# Minibinder variants against a PDZ domain of Drosophila INAD

The target, a PDZ domain of the Drosophila melanogaster inactivation-no-after-potential D protein (INAD): NVDLMKKAGKELGLSLSPNEIGCTIADLIQGQYPEIDSKLQRGDIITKFNGDALEGLPFQVCYALFKGANGKVSMEVTRPK

The starting design, an 81-residue minibinder: SNYVEILAAFRRIDGTMILTLGTQLLSASELDEIISDTKDMLEEFKNSEASKKDPAGLRATTISYIEDFLADQRAARRKLN

The two are predicted to dock like this:
């Protein structure tokens, strides 16, 4: 589980791609969000975002969840291997 | 300069949709590709059976965010030669 504070107008510095269980981190923009840089890595899969399971949601809806988030953010993350 | 700064981008890379959330400097050719991919993705979303079920109640919001994003991308593209 990953908790952080998302400030309005500041993006998390992540490239994401969809799969069957959520959104995989395809890449990180190093230095843009140091807390993200320290807690997450390429290949991690975000399975839940602020209480919303991402499995089964269209990727575009996941974008809306990420964009609409402000303040405390809680993510459930699975790290393959 | 022949680049523009944007804060988010949808792309299709090797058949995979990628969402980047973060500050990016993009060339005109990269931006042309992003505009095309975003248009395709929006139409796919509007026509998909999954989106018509209005998951999480976010269908209208998602469309609005992507339309706004597309408008911003087109405005940014006009700044480049």
């Amino acid at each position: 589980n990953v908790d952080l504070m998302k400030k309005a107008g500041k993006e998390l510095g992540l490239s994401l791609s969809p799969n069957e269980i959520g959104c995989t981190i395809a890449d990180l923009i190093q230095g843009q969000y140091p807390e993200i840089d320290s807690k997450l890595q390429r290949g991690d899969i975000i399975t839940k975002f602020n209480g919303d399971a991402l499995e089964g949601l269209p990727f575009q809806v996941c974008y809306a969840l990420f964009k609409g988030a402000n303040g405390k953010v809680s993510m459930e993350v699975t790290r393959p291997k | 300069s022949n680049y523009v700064e944007i804060l988010a981008a949808f792309r299709r890379i090797d058949g995979t949709m990628i969402l980047t959330l973060g500050t990016q400097l993009l060339s005109a050719s990269e931006l042309d590709e992003i505009i095309s991919d975003t248009k395709d993705m929006l139409e796919e979303f509007k026509n998909s059976e999954a989106s018509k079920k209005d998951p999480a109640g976010l269908r209208a919001t998602t469309i609005s965010y992507i339309e706004d994003f597309l408008a911003d991308q087109r405005a940014a593209r006009r700044k480049l030669n």

The site lay along a target strand, Gly13 to Pro18, and a target helix, Phe59 to Gly68, together with nearby loops. The binder's third strand paired with the target strand, while its first and third helices met the target helix. All structures and outcomes here came from computational prediction, and none was measured in the lab.

## Step 1: L19R

Binder Leu19, on the third strand, was swapped for arginine. The leucine had paired through its backbone with target Leu16 and rested against Phe59 and Tyr63. The variant scored far below the starting design, and the binder could no longer be placed on the target with confidence. A long, charged side chain was probably a poor match for this aromatic surface.

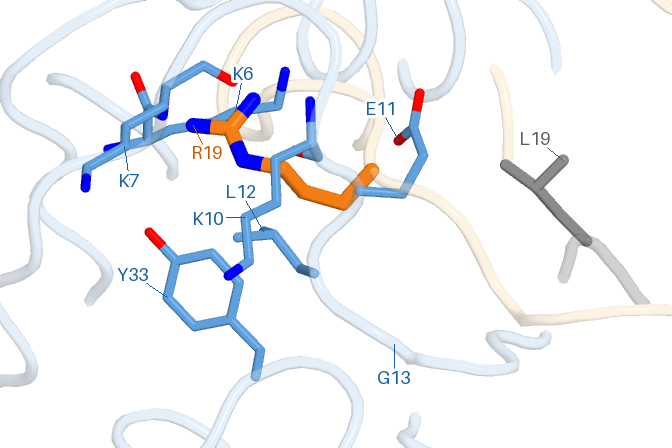
L19R laid onto the earlier design's pose, with the old side chain gray, the new one orange, and target residues including Lys10, Glu11, Leu12 and Tyr33 blue. In every panel, a dashed line is a polar contact in that particular model; only those that persist from model to model count as bonds in the text.

## Step 2: F45E

Glutamate replaced Phe45 on the binder's first helix, where the ring had covered target Pro58, Gln60 and Val61. This swap scored below the start. Glu45 only grazed Gln60. Binder Met41 also lost its backbone hydrogen bond to Gln60, and binder Ile66 left target Tyr63 as Tyr65 reached it. The likely cost was the loss of nonpolar cover over Pro58 and Val61.

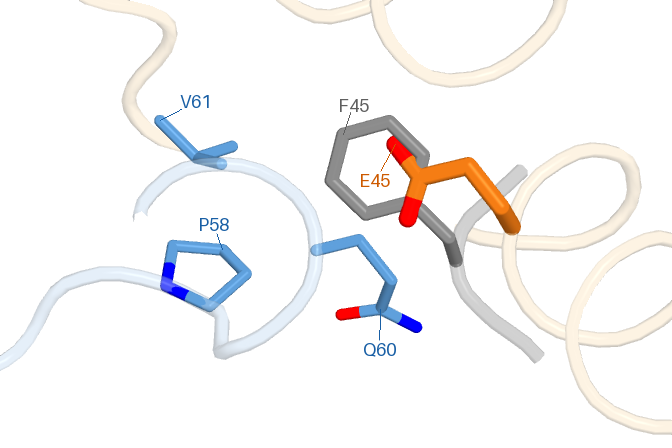
F45E with target Pro58, Gln60 and Val61.

## Step 3: I18M

Ile18, a third-strand binder residue lying against target Ser17, became methionine. The result was about level with the start, so isoleucine stayed. Met18 leaned on target Ser15 instead, apparently an even trade between small neighbours on the same strand.

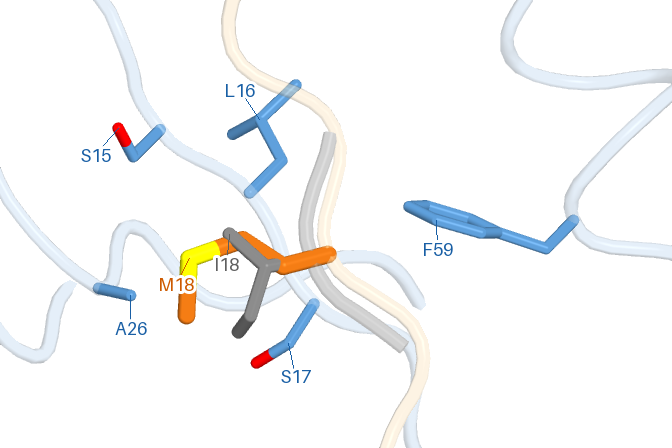
I18M with target Ser15, Leu16, Ser17, Ala26 and Phe59.

## Step 4: L21D

Aspartate took the place of binder Leu21, also on the third strand. The leucine had touched target Glu11, Tyr63 and Phe66, with its backbone hydrogen-bonded to those of Gly13 and Leu14. The design scored far below the start, and no reliable bound arrangement was predicted. Burying a carboxylate beside aromatic rings, near the like charge of Glu11, was probably too costly.

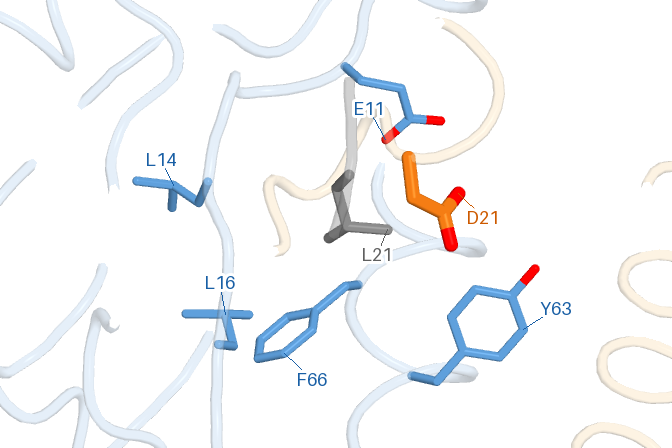
L21D laid onto the earlier design's pose, with target Glu11, Leu14, Leu16, Tyr63 and Phe66.

## Step 5: F69M

On the binder's third helix, Phe69 had only brushed target Tyr63. Swapping it for methionine gave a design that scored far above the start, and F69M was carried forward. Met69 settled against Tyr63, as did binder Tyr65. Binder Ile18 also gained contact with target Ser15, and binder Met41 with target Phe59. A flexible side chain may have fitted where the rigid ring could not, letting the wider interface sit more closely.

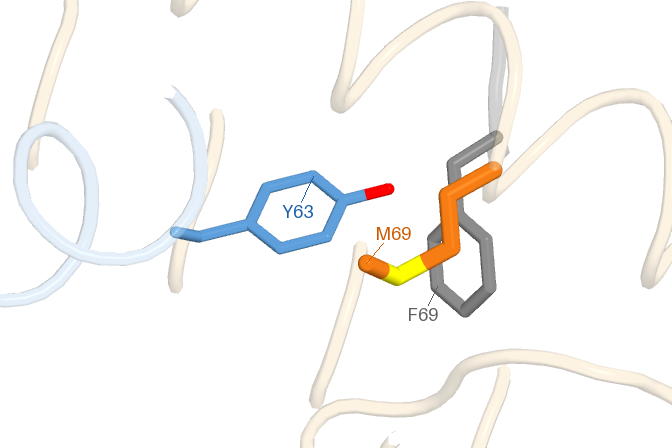
F69M with target Tyr63.

## Step 6: D54V

Asp54, in a binder loop and without lasting contact with the target, was changed to valine. The variant scored about the same as the best design so far and was not kept. Val54 reached target Pro58 and Val61, and binder Thr62 met target Ala64, but binder Leu58 came away from target Leu65. The gains and the loss may have cancelled.

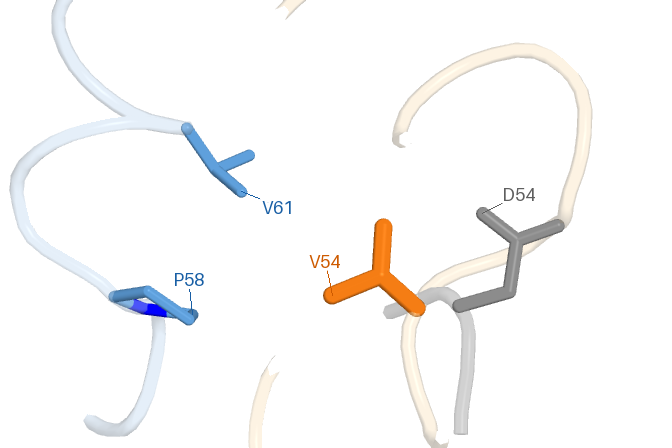
D54V with target Pro58 and Val61.

## Step 7: L19F

Phenylalanine replaced binder Leu19, which by now touched target Phe66 as well as Phe59 and Tyr63. This scored on a par with the best design so far, and leucine remained. Phe19 preserved those contacts and the backbone pairing, and added packing against target Leu16 and Cys62, while binder Tyr65 lost touch with Tyr63. The pocket seemed to accept a larger nonpolar group without rewarding it.

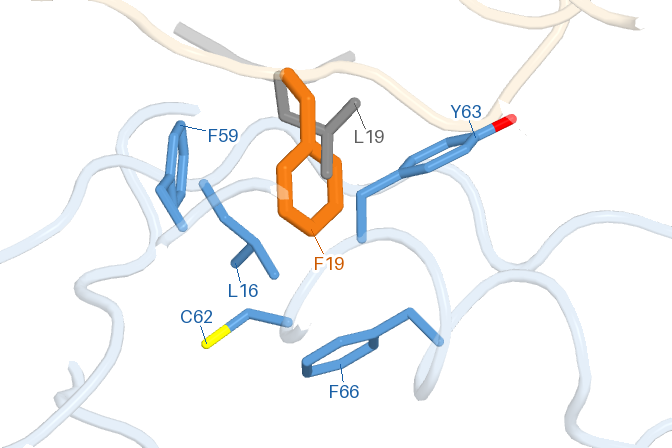
L19F with target Leu16, Phe59, Cys62, Tyr63 and Phe66.

## Step 8: M41S

Met41, on the binder's first helix, was shortened to serine. It had lain against target Phe59 and Gln60, with a hydrogen bond from its backbone to Gln60. The outcome was essentially unchanged from the best design so far, which kept methionine. Ser41 gave up the packing but retained the backbone bond and added a side-chain hydrogen bond to Gln60, which may have compensated.

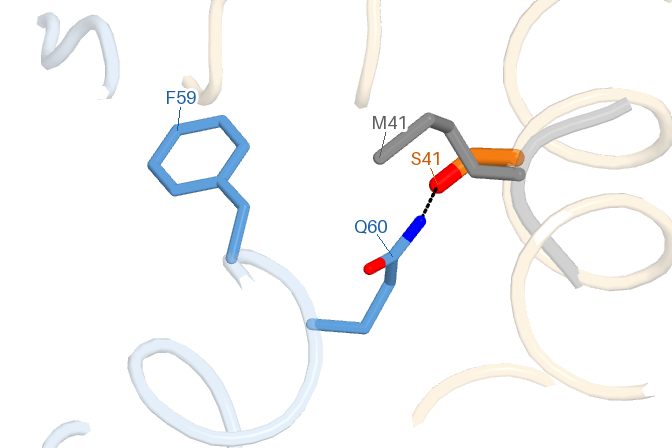
M41S with target Phe59 and Gln60.

## Step 9: M41F

The same binder methionine, beside target Phe59 and Gln60, was next swapped for phenylalanine. The design roughly tied with the best so far and was set aside. Phe41 reproduced both the packing and the backbone bond to Gln60. Taken with the serine result, this suggested that side-chain size mattered little here.

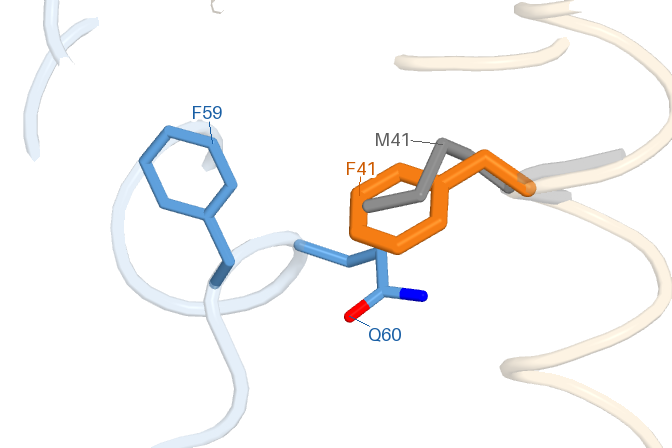
M41F with target Phe59 and Gln60.

## Step 10: T23P

Proline replaced Thr23, in the loop after the binder's third strand, whose backbone had hydrogen-bonded to target Gln32. The variant scored above the best design so far, and T23P was carried forward with F69M. Pro23 rested against Gln32 without that bond, and binder Ile18 gained contact with target Leu16. Proline restricts backbone motion, so it may have steadied the end of the strand in a shape suited to the site.

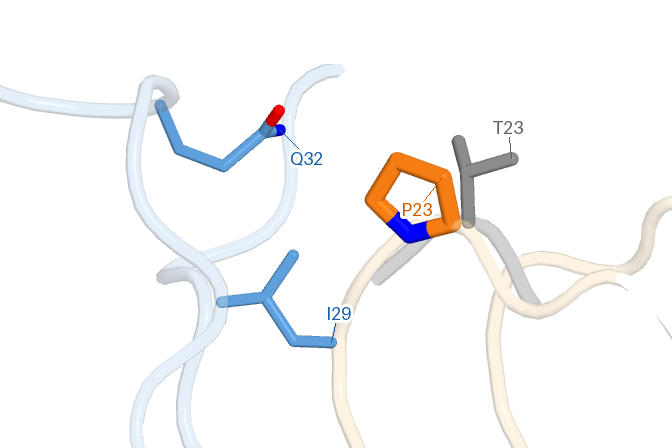
T23P with target Ile29 and Gln32.

## Step 11: M17L

Binder Met17, on the third strand, had made only glancing contact with target Leu16, Ser17, Pro18 and Phe59. With leucine there, the design scored about level with the best so far, and the swap was dropped. Leu17 sat more firmly on Phe59, but binder Met41 lost that residue, and binder Ile18 lost target Ser15 and Leu16. Packing seemed to have been merely redistributed.

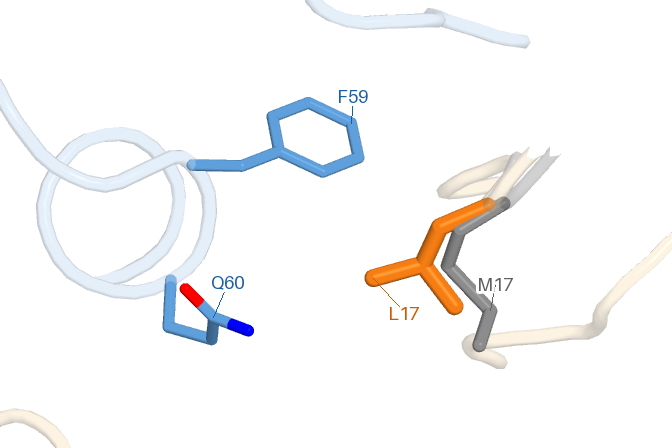
M17L with target Phe59 and Gln60.

## Step 12: L19Y

Tyrosine was placed at binder position 19, where leucine had sat among target Phe59, Tyr63 and Phe66 and paired with Leu16. It scored far below the best design so far. Tyr19 nevertheless kept those contacts, packed against Leu16 and hydrogen-bonded to the backbone of Tyr63. Among other shifts, binder Ile18 lost target Leu16 and Ser17, and binder Met41 lost Phe59.

Phenylalanine had been tolerated, albeit before T23P, so the hydroxyl was the likely cause. Fitting that polar group into a nonpolar pocket may have cost more than its hydrogen bond returned.

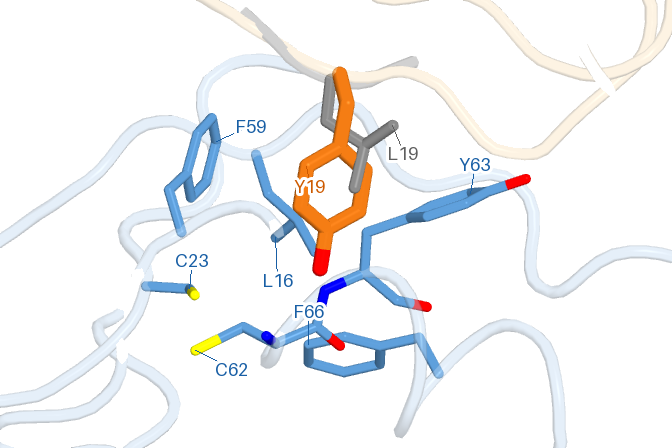
L19Y with target Leu16, Cys23, Phe59, Cys62, Tyr63 and Phe66.

## Step 13: A50T

Ala50, on the binder's second helix, had no persistent target contact and was swapped for threonine. The variant scored much like the best design so far and was not retained. Thr50 did not engage the target either, which probably explained the lack of effect.

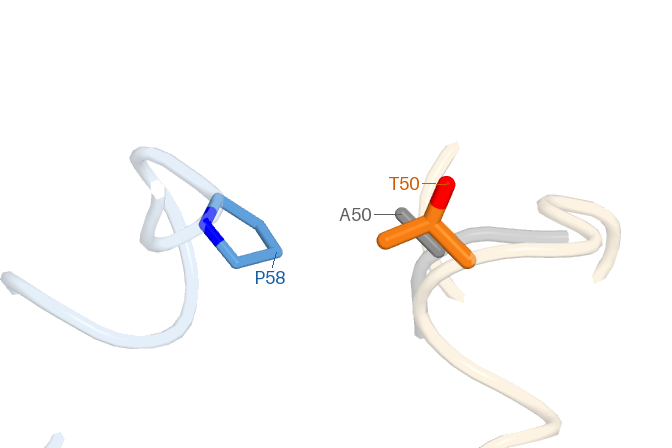
A50T with target Pro58.

## Step 14: M41Q

Glutamine replaced binder Met41, which still lay against target Phe59 and Gln60. The result was comparable to the best design so far, so methionine stayed. Like serine, Gln41 exchanged packing for a side-chain hydrogen bond to Gln60. Every residue tried here kept the backbone bond to Gln60, perhaps explaining the position's tolerance.

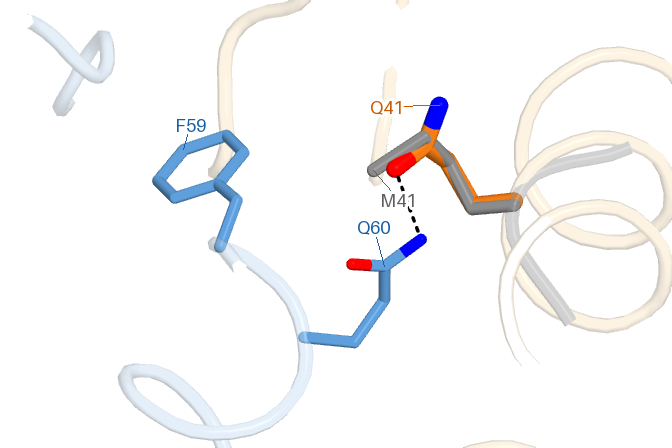
M41Q with target Phe59 and Gln60.

## Step 15: M17P

Binder Met17, loosely touching the target strand and Phe59, was changed to proline. This scored neither clearly above nor below the best design so far and was not adopted. Pro17 nestled against target Pro18 and Phe59, while binder Ile18 lost its contacts with target Ser15, Leu16 and Ser17. Closer packing at one position may have offset the loss at the next.

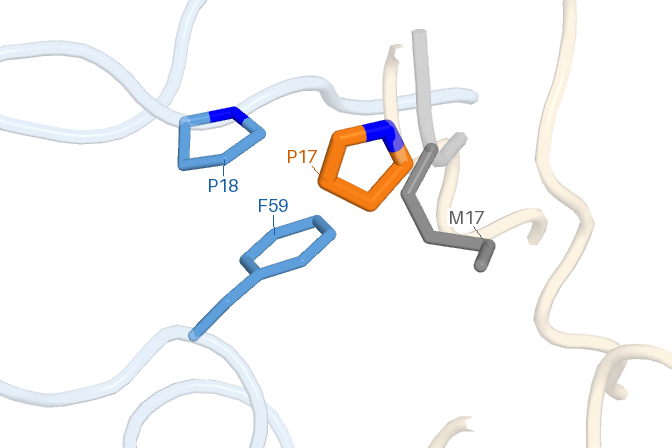
M17P with target Pro18 and Phe59.

## Step 16: Y65L

Leucine replaced Tyr65 on the binder's third helix, where the ring had spanned target Tyr63, Ala64, Lys67 and Gly68. The design scored about even with the best so far, which kept tyrosine. Leu65 held on to Ala64 and Lys67 alone, and binder Pro23 picked up target Ile29. The ring's extra reach appeared to be dispensable.

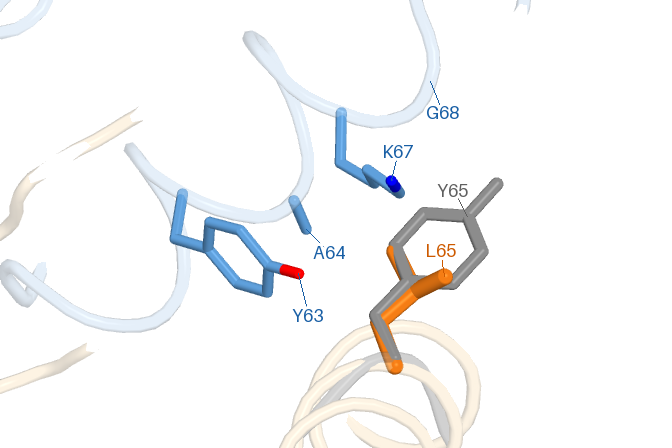
Y65L with target Tyr63, Ala64, Lys67 and Gly68.

## The final design and what the target wants

The best design overall was F69M+T23P, which scored far above the start and had a confidently predicted interface.

Its sequence: SNYVEILAAFRRIDGTMILTLGPQLLSASELDEIISDTKDMLEEFKNSEASKKDPAGLRATTISYIEDMLADQRAARRKLN

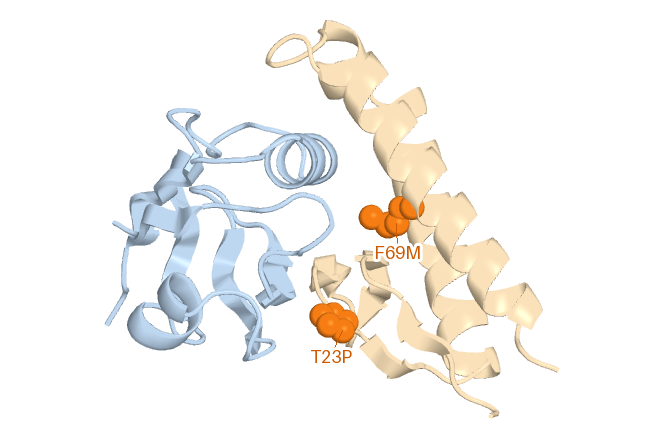
The whole final complex, with the target pale blue, the binder pale orange and the side chains changed by F69M+T23P as orange spheres.

The predictions favored a binder strand paired with the backbone of target Gly13, Leu14 and Leu16, presenting nonpolar side chains to Phe59, Tyr63 and Phe66. Binder positions 19 and 21 carried this core, with leucine or phenylalanine at 19 and leucine at 21. Binder Phe45 added nonpolar cover over target Pro58 and Val61. Around the core, predicted binding benefited most from a flexible methionine at 69 against target Tyr63, and also from proline at 23 beside target Gln32.

Binder positions 17, 18, 41, 50, 54 and 65 tolerated the swaps tried without improving, even where new contacts formed. What the predictions disfavored was polarity at the nonpolar anchors: charge at 19, 21 or 45, and even a tyrosine hydroxyl at 19.